The starting design is an antibody Fv that sits against an SseB family protein from Streptomyces, possibly a single domain of it, with both the heavy chain (HC) and the light chain (LC) in contact.

Target sequence: MPLADEVAAVHEGQPNPAALIGEFRRTSVLVPLVNDSLMSAELDGIRWIYAFTDEDALSRFAAARGSEPGTEWQYVTAAGARLLDVLIPAMDGPTGVALDAGSEQGAVFPPVAGIVPDSAAVDISNAPHGGNE

Starting design: VH: QVQLVQSGAEVKKPGSSVKVSCKASGGTFLAYWTHWVRQAPGQGLEWIGRIDPADGGTNYNQKFKGRATITADKSTSTAYMELSSLRSEDTAVYYCARAPEFSGSFLLYWGQGTLVTVSS VL: QIQLTQSPSSLSASVGDRVTITCSASSSIYYLYWYQQKPGKAPKAWIYYARFLRSGVPSRFSGSGSGTDYTLTISSLQPEDFATYYCQQYSSGSGTFGGGTKVEIK

Predicted starting complex, target first:
């Protein structure tokens, strides 16, 4: 509920970034697995981990991708803070989170200062970003 | 590689309607909301509306509400924009653009544009 | 509906100059995007989430800002940077573009 209120505020033209980030950090979210890896997409060297507020949000996303009704999705559950502070710094390159992808009520948490630890932020000197190896 | 191919140029009379198509081909990995944007000659970009093809949900610029209708056919990966009651000031290039699923609003892929000319 | 005001509406600068384009929102926004358009061509996605460059965008481009005030900067203008640049946002189920900034090379 509180996370949803802050996301709605973004979409209503009244974003409160600190409250949005804080509510995300306190909220448990579902991260789908594909072949035992976290579901993600990559754009321009930045990886976006897909996270969902609940099973209904995941099911709507899955249906949009053509999944059959009743398909069982494997996922892990984690607090937003664990994604931002533990997972993302351990990733091989700049990584953000896409919450409730495919929904009007979604949000993104890019890998920048104030959202992820400085070591994982792309807008701080020596932060890992744009990494083609 | 995602490609957006739009239907050909149209010449229309005032009071008529036009329907422009936008077919996505190649990889469709991140392109699932379709937006429509127009540009009158010598003018800037103007957002018309968008559709979520998963549930058919639409939003329109209030300026076009009542005249614009955006639809999608996910079996053919094609979106459509119909503009009715055409006037000379509707002469513009009409673009489709697709936003990736993690954003919904960043217009990552653009069609080539469709010139619609409204003249007597 | 949030309005985006770009400044300047046009500018003329020499090769090698530092160029700054501003985009001001009528109220606070969270997601801002930039597009480049050359004459006779469709716009190209350029910068997303205020600061991330699309693949193929030269590193002389940068984006910054938050809240209501955003900038696109070209650190050393090149002849191929002649284009019109648009900012864009989407909120409250409605998208808006700035009026554009036309960059001309002297």
């Amino acid at each position: 509920m509180p996370l949803a209120d802050e996301v709605a505020a973004v979409h209503e033209g009244q974003p409160n970034p600190a409250a949005l980030i804080g509510e995300f950090r306190r909220t448990s979210v579902l991260v789908p697995l594909v072949n035992d890896s976290l579901m993600s997409a990559e754009l321009d060297g930045i990886r976006w981990i897909y996270a969902f507020t609940d099973e209904d949000a995941l099911s709507r996303f899955a249906a949009a991708r053509g999944s059959e009704p009743g398909t069982e999705w494997q996922y892990v559950t984690a607090a937003g803070a664990r994604l931002l502070d533990v997972l993302i710094p351990a990733m091989d390159g700049p990584t953000g989170v896409a919450l409730d992808a495919g929904s009007e009520q979604g949000a993104v948490f890019p890998p920048v200062a104030g959202i992820v630890p400085d070591s994982a932020a792309v807008d701080i000197s020596n932060a890992p970003h744009g990494g083609n190896e | 590689q995602v490609q957006l191919v739009q239907s050909g140029a149209e010449v229309k009379k005032p009071g008529s309607s036009v329907k422009v198509s936008c077919k996505a081909s190649g990889g469709t990995f991140l392109a699932y909301w379709t937006h429509w944007v127009r540009q009158a000659p010598g003018q800037g970009l103007e957002w018309i509306g968008r559709i979520d093809p998963a549930d058919g949900g639409t939003n329109y610029n209030q300026k076009f509400k009542g005249r614009a209708t955006i639809t999608a056919d996910k079996s053919t990966s094609t979106a459509y924009m119909e503009l009715s009651s055409l006037r000379s000031e509707d002469t513009a290039v009409y673009y489709c653009a697709r936003a990736p699923e993690f954003s919904g609003s960043f217009l990552l892929y653009w069609g080539q544009g469709t010139l619609v000319t409204v003249s007597s | 509906q949030i309005q985006l005001t770009q400044s300047p509406s046009s500018l003329s600068a020499s090769v090698g100059d530092r160029v700054t384009i501003t985009c001001s929102a009528s109220s606070s926004i969270y997601y801002l995007y930039w597009y480049q358009q050359k004459p006779g061509k469709a716009p190209k996605a350029w910068i997303y989430y205020a600061r991330f460059l699309r693949s193929g965008v030269p590193s002389r481009f940068s984006g910054s800002g938050s809240g209501t005030d955003y900038t696109l900067t070209i650190s050393s203008l090149q002849p191929e940077d002649f284009a019109t640049y648009y900012c864009q946002q989407y909120s409250s189920g409605s998208g808006t573009f700035g009026g554009g900034t036309k960059v001309e090379i002297k």

Binder residues carry HC or LC and are numbered sequentially along each chain, not by an antibody scheme; residues without a chain label belong to the target. The structures and binding outcomes here are all computed, and no experiment backs them.

From CDR-H3, HC E101 reaches Y50 and R65, while HC F102 lies against L43 and W48. CDR-L2 covers the adjoining surface, with LC Y49 on W48 and V108, and LC F52 in a nonpolar patch around P110. CDR-L1 and CDR-L3 meet the helical region near the target's N-terminus.

## Step 1: HC S105T and LC S92N

Together, HC S105T and LC S92N are predicted to improve binding. HC 105 makes no lasting target contact as either serine or threonine. In CDR-L3, the asparagine keeps the serine's main-chain hydrogen bond with H11 and its contacts with E12, though a second bond to H11 goes. Elsewhere, HC E101 picks up A41. These small shifts do not clearly explain the gain, but both mutations enter the running best.

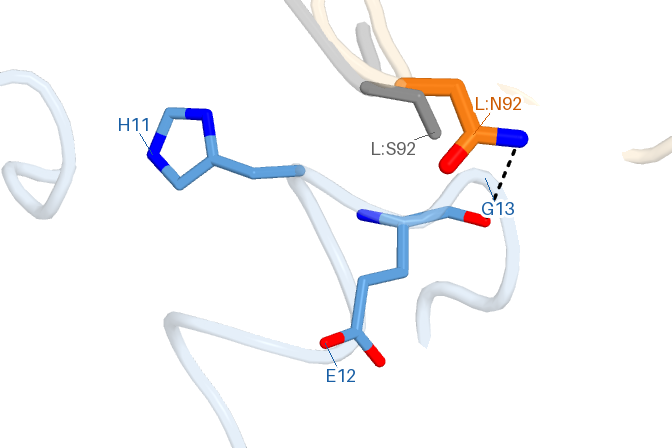
LC S92N beside H11, E12 and G13, with the old side chain in gray, the new one in orange and target residues in blue. In every panel, a dashed line is a polar contact in that particular model; the text counts only contacts that most of the models share.

## Step 2: HC D52N

HC D52N, in CDR-H2, is predicted to improve binding and is carried forward. The aspartate only grazes G102, whereas the asparagine hydrogen-bonds to its backbone. An amide can donate a hydrogen bond where a carboxylate cannot, and removing a negative charge near E104 may also help. The gain comes despite the loss of the salt bridge between HC R50 and E104.

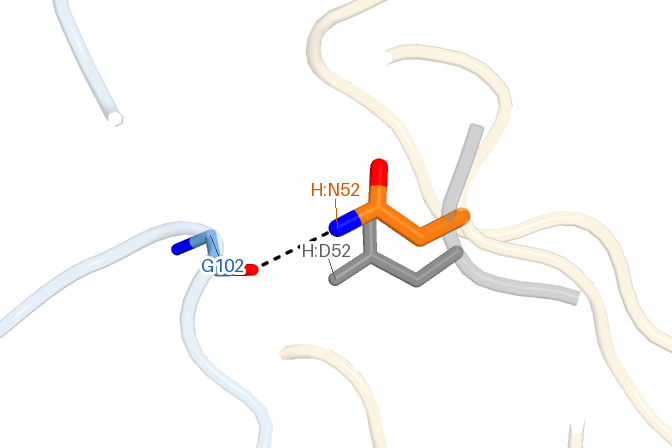
HC D52N next to target G102.

## Step 3: LC Y31R and LC S55G

The pair LC Y31R and LC S55G is predicted to impair binding severely and is dropped. The CDR-L1 tyrosine rests on V108 and hydrogen-bonds to its backbone; arginine does neither and merely brushes H11. Glycine at LC 55 preserves the backbone bond to D44, so the tyrosine is the likelier loss, although it is not tested alone. LC Y30 also loses L20, and LC Y48 its hydrogen bond to D44.

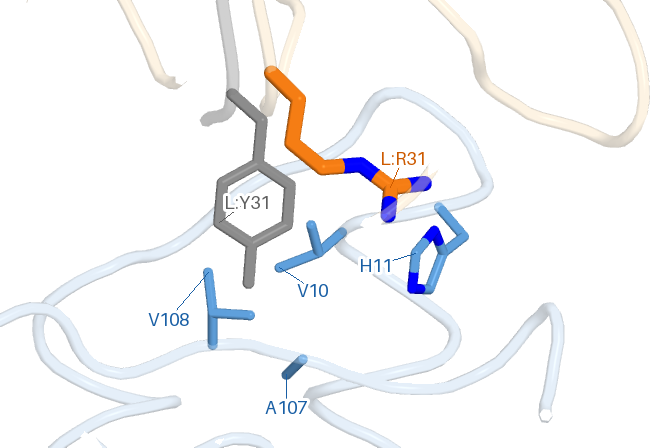
LC Y31R with target V10, H11, A107 and V108.

## Step 4: HC E101D

Shortening the CDR-H3 acid with HC E101D is predicted to impair binding. Aspartate retains the hydrogen bond to Y50 and the salt bridge to R65, and adds a main-chain bond with G102, but it no longer lies against Y50 and F61. Glutamate's extra methylene probably lets it reach its polar partners while also covering those rings. The glutamate stays.

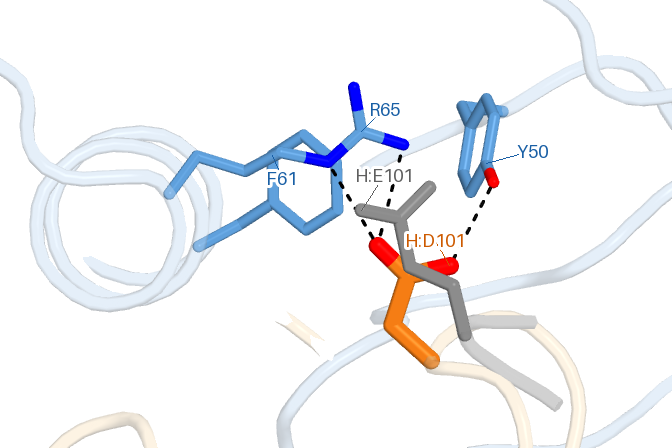
HC E101D among target Y50, F61 and R65.

## Step 5: HC F102Y

HC F102Y is predicted to impair binding, so the running best keeps its phenylalanine. That ring sits on L43, W48 and Y50, all in target strands. Tyrosine holds the first two and trades Y50 for A41. A plausible cost is placing a hydroxyl on a largely nonpolar surface with no hydrogen bond to repay its desolvation.

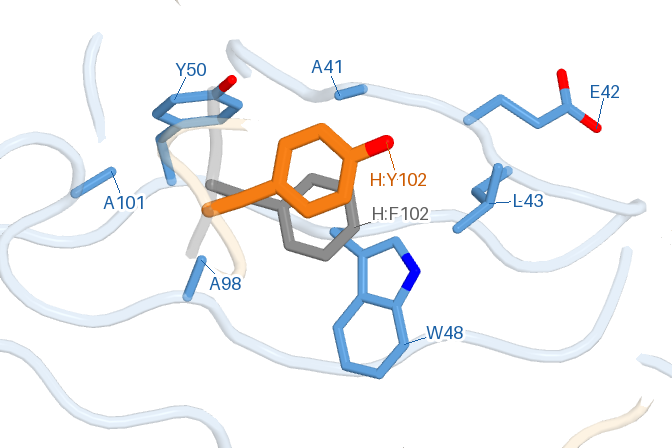
HC F102Y and the target surface around A41, L43, W48 and Y50.

## Step 6: HC E101S and LC G93H

Combining HC E101S with LC G93H is predicted to impair binding sharply. Serine still hydrogen-bonds to Y50 and makes a main-chain bond with G102, but it gives up the R65 salt bridge and the aromatic packing. The CDR-L3 histidine gains a hydrogen bond and packing with E104, which glycine hardly reaches. Losing the glutamate probably dominates, though the histidine could carry its own cost. Neither is kept.

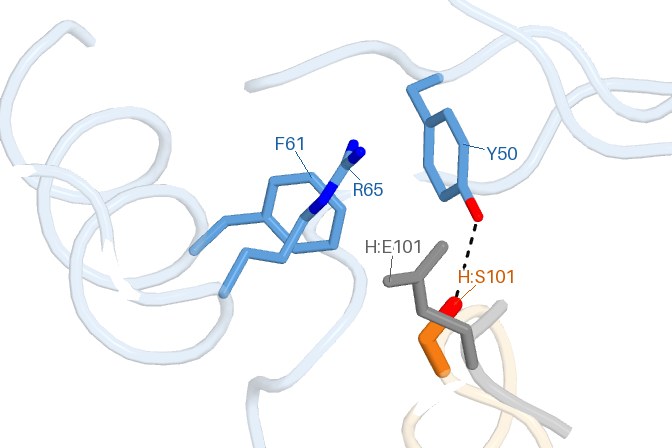
HC E101S facing target Y50, F61 and R65.

## Step 7: HC F102W and LC F52E

HC F102W with LC F52E is predicted to impair binding greatly, and the running best stands. Tryptophan keeps the phenylalanine's three partners and adds A41 and A98. In CDR-L2, however, LC F52 nestles among I46, P110, P111, V112 and V122, and glutamate scarcely engages that patch. Putting a charge on so hydrophobic a surface is the more likely culprit.

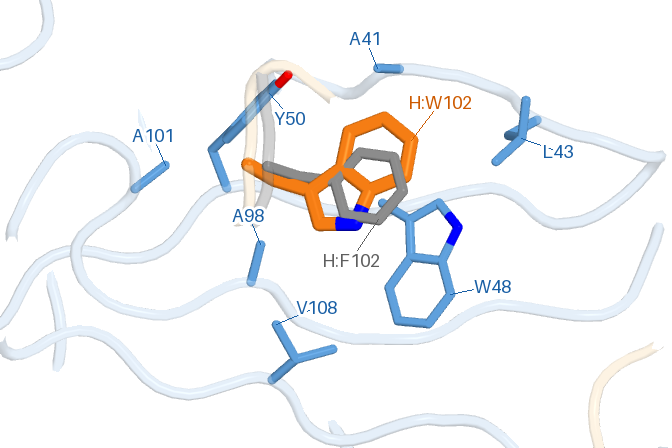
HC F102W with target residues including A41, L43, W48, Y50 and A98.

## Step 8: HC A31L and HC W33K

Two CDR-H1 mutations, HC A31L and HC W33K, are together predicted to impair binding and are set aside. Leucine reaches F61, A64 and R65, where alanine has no stable contact, but HC A54 loses A64 and HC E101 loses F61, so it may simply displace its neighbours. Lysine gives up the tryptophan's packing on E104 and, despite its complementary charge, forms no salt bridge there. Either mutation could be responsible.

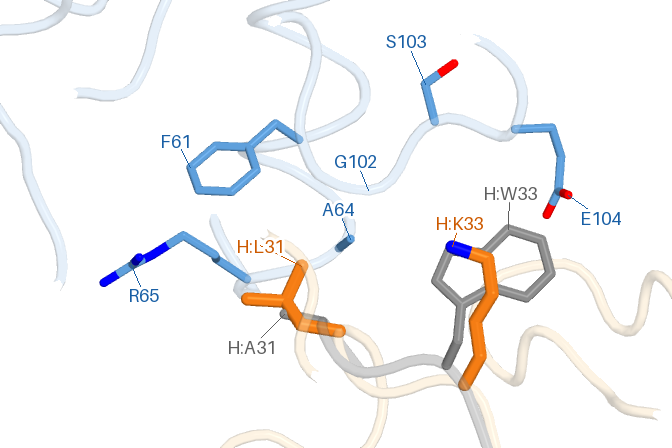
HC W33K and HC A31L with target F61, A64, R65, G102, S103 and E104.

## Step 9: HC S103M

Predicted binding is essentially unchanged by HC S103M. This CDR-H3 serine only skims V108, while methionine extends onto W48. The added nonpolar contact brings no clear benefit, perhaps because ordering a flexible side chain costs about as much as it earns. The running best retains serine.

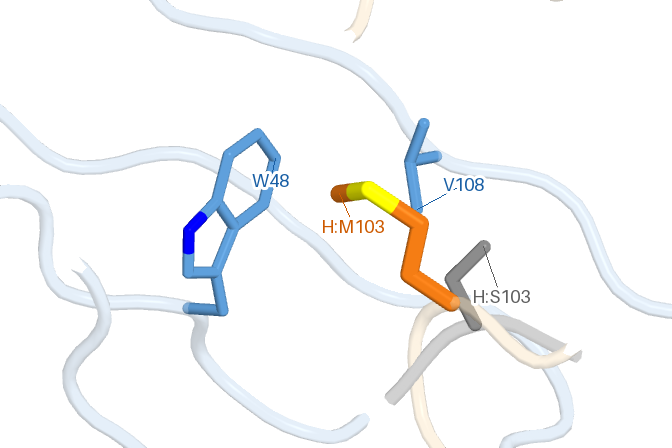
HC S103M near target W48 and V108.

## Step 10: HC E101R and LC R54Y

HC E101R and LC R54Y together are predicted to impair binding drastically and are discarded. The variant cannot be placed reliably on the target, so its contacts are unknown. In the running best, both positions make salt bridges, HC E101 to R65 and LC R54 to D44. The mutations would presumably remove both and bring a positive charge close to R65.

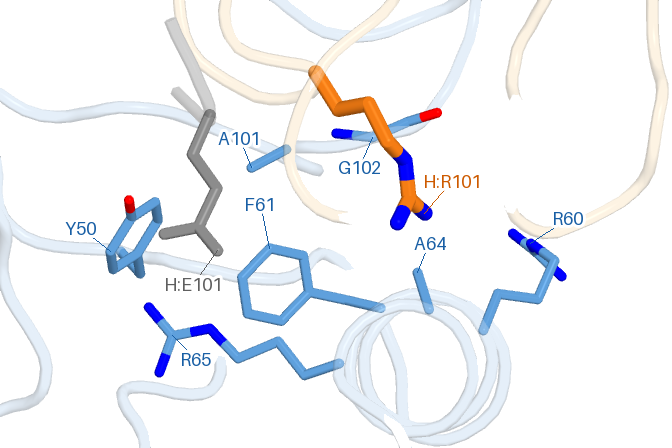
HC E101R laid onto the earlier design's pose, near target Y50, F61 and R65.

## Step 11: HC F102Y and HC L108A

Pairing HC F102Y with HC L108A is predicted to impair binding heavily, and neither is adopted. The tyrosine touches A41, L43, W48 and Y50, but alanine is too short to replace the CDR-H3 leucine on L43. LC Y48 also loses its hydrogen bond to D44. Since the penalty exceeds that of the tyrosine alone, uncovering L43 probably adds to the damage.

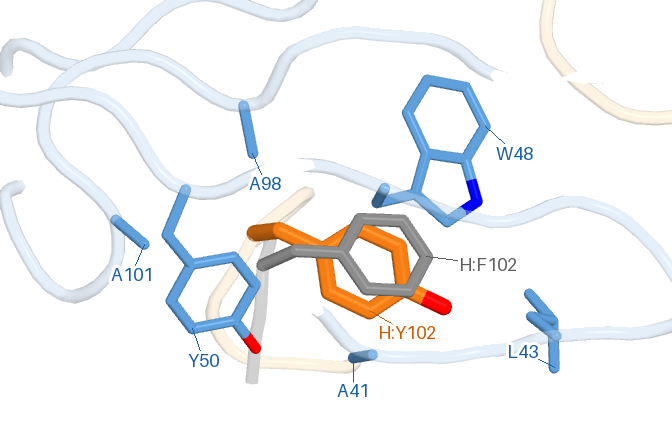
HC F102Y against target A41, L43, W48 and Y50.

## Step 12: HC F102W and LC N92E

With HC F102W and LC N92E, predicted binding stays about level, and the running best is unchanged. Tryptophan gains A41 and A98 but here loses Y50. The glutamate keeps the main-chain bond with H11 and lies against E12 and G13, without the hydrogen bond to the E12 backbone. Unless the two effects cancel, tryptophan is tolerated, which further implicates LC F52E in step 7.

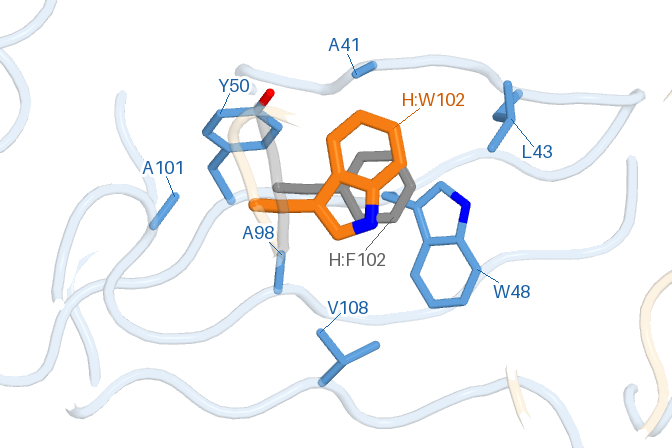
HC F102W beside target A41, L43, W48, Y50 and A98.

## Step 13: LC Y49G

Removing a CDR-L2 ring with LC Y49G is predicted to impair binding. Tyrosine covers W48 and V108, and glycine leaves no persistent contact. The neighbouring framework residue LC Y48 also loses its hydrogen bond to D44. The ring, which is retained, seems to supply hydrophobic packing and may help steady the start of the loop.

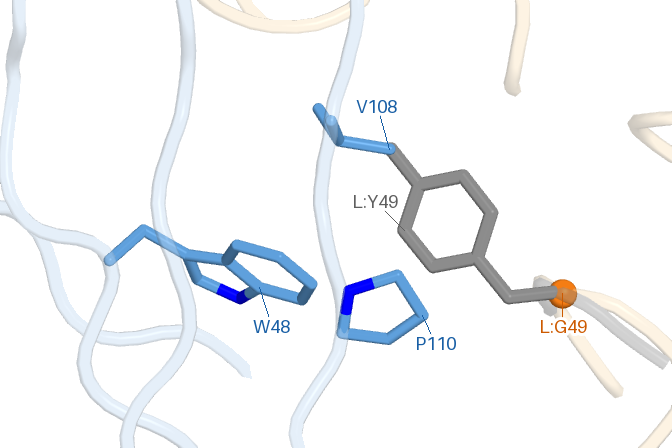
LC Y49G over target W48, V108 and P110.

## Step 14: HC L108I

The isomeric swap HC L108I is predicted to impair binding and is not kept. Both side chains touch L43, so the contacts do not explain the difference. Branching at the beta carbon might fit less well here or shift the base of CDR-H3.

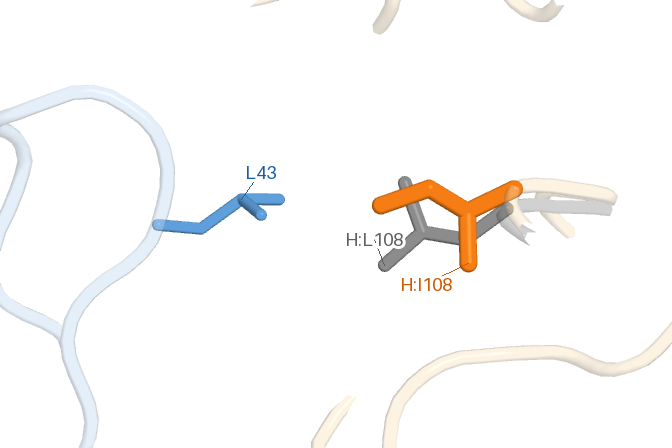
HC L108I next to target L43.

## Step 15: LC R51I

LC R51I makes no appreciable difference to predicted binding. The CDR-L2 arginine forms a salt bridge with D123, whereas isoleucine rests against V112 and D123. The new packing may offset the lost ion pair, or that pair may contribute little to begin with. Arginine remains in the running best.

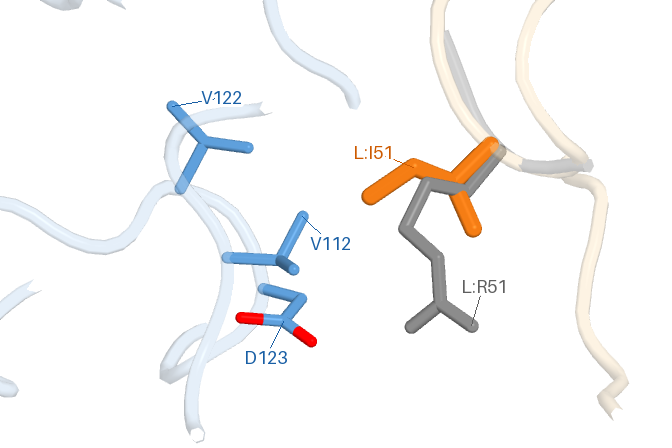
LC R51I with target V112, V122 and D123.

## Step 16: HC Y32R and LC Y30F

HC Y32R together with LC Y30F is predicted to improve binding, and both join the running best. HC 32 has no steady hold on the target before or after, though contact with A64 passes from HC A54 to HC A31. At LC 30, phenylalanine meets the same V10, P15, P17 and L20 as tyrosine. Dropping the hydroxyl may suit this nonpolar patch, but an indirect effect of the arginine is also possible.

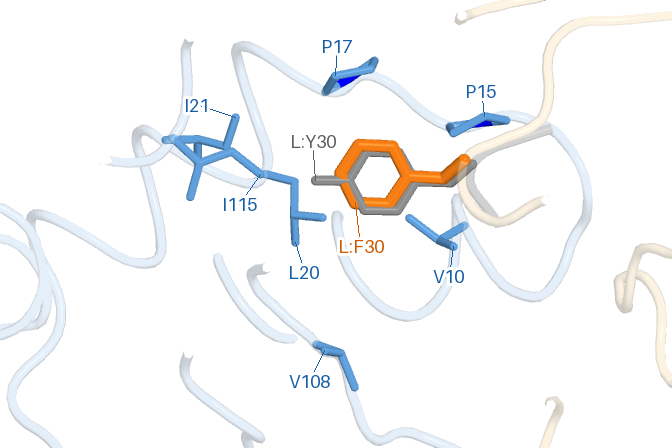
LC Y30F in the target patch around V10, P15, P17 and L20.

## Step 17: HC E101D and LC F30Y

HC E101D with the reversion LC F30Y is predicted to impair binding strongly, and both are rejected. Aspartate again keeps its polar links to Y50 and R65 but loses F61. The restored tyrosine misses P15, and HC A31 leaves A64. The drop is larger than for HC E101D alone, which hints that LC F30 matters, although the background now includes HC R32.

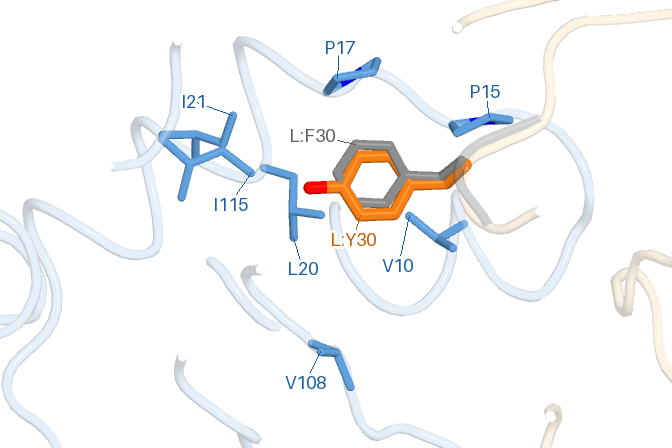
LC F30Y beside target V10, P15, P17 and L20.

## The resulting design and what the target wants

The best design overall comes from step 16 and carries HC Y32R, HC D52N, HC S105T, LC Y30F and LC S92N. Together these are predicted to improve binding greatly over the start, with a confidently modelled interface.

Final design: VH: QVQLVQSGAEVKKPGSSVKVSCKASGGTFLARWTHWVRQAPGQGLEWIGRINPADGGTNYNQKFKGRATITADKSTSTAYMELSSLRSEDTAVYYCARAPEFSGTFLLYWGQGTLVTVSS VL: QIQLTQSPSSLSASVGDRVTITCSASSSIFYLYWYQQKPGKAPKAWIYYARFLRSGVPSRFSGSGSGTDYTLTISSLQPEDFATYYCQQYSNGSGTFGGGTKVEIK

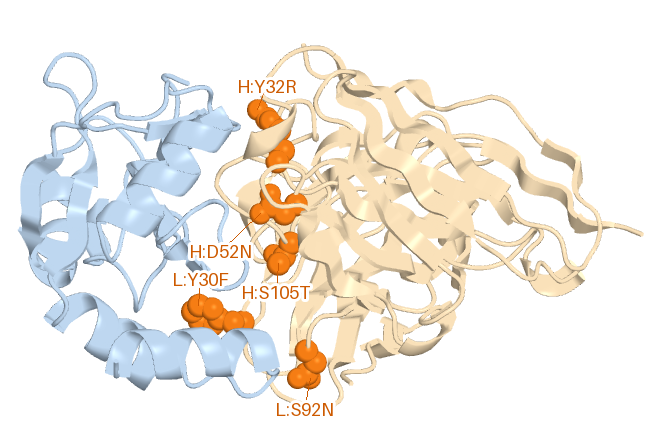
The whole final complex, with the target in pale blue, the binder in pale orange and side chains that differ from the start as orange spheres.

The predictions favor a binder that lays rings on the target's nonpolar patches: HC F102 on L43, W48 and Y50; LC Y49 and LC Y31 around V108; LC F52 among I46, P110, P111, V112 and V122; and LC F30 on the N-terminal patch. Leucine at HC 108 completes the cover of L43. The evidence for LC 30, LC 31 and LC 52 comes only from paired mutations and is less certain.

Among polar groups, they favor glutamate at HC 101, long enough to touch F61 while pairing with Y50 and R65, and a neutral amide at HC 52 for the G102 backbone. HC 103 and LC 51 appear more permissive, as may LC 92, where the bond to H11 runs through the main chain.

The changes to avoid, by these predictions, are shortening HC E101 or reversing its charge, adding a hydroxyl to HC F102, trimming or rebranching HC L108, and replacing interface aromatics with charged residues or glycine. A bigger side chain that merely touches more of the target is not enough to improve predicted binding.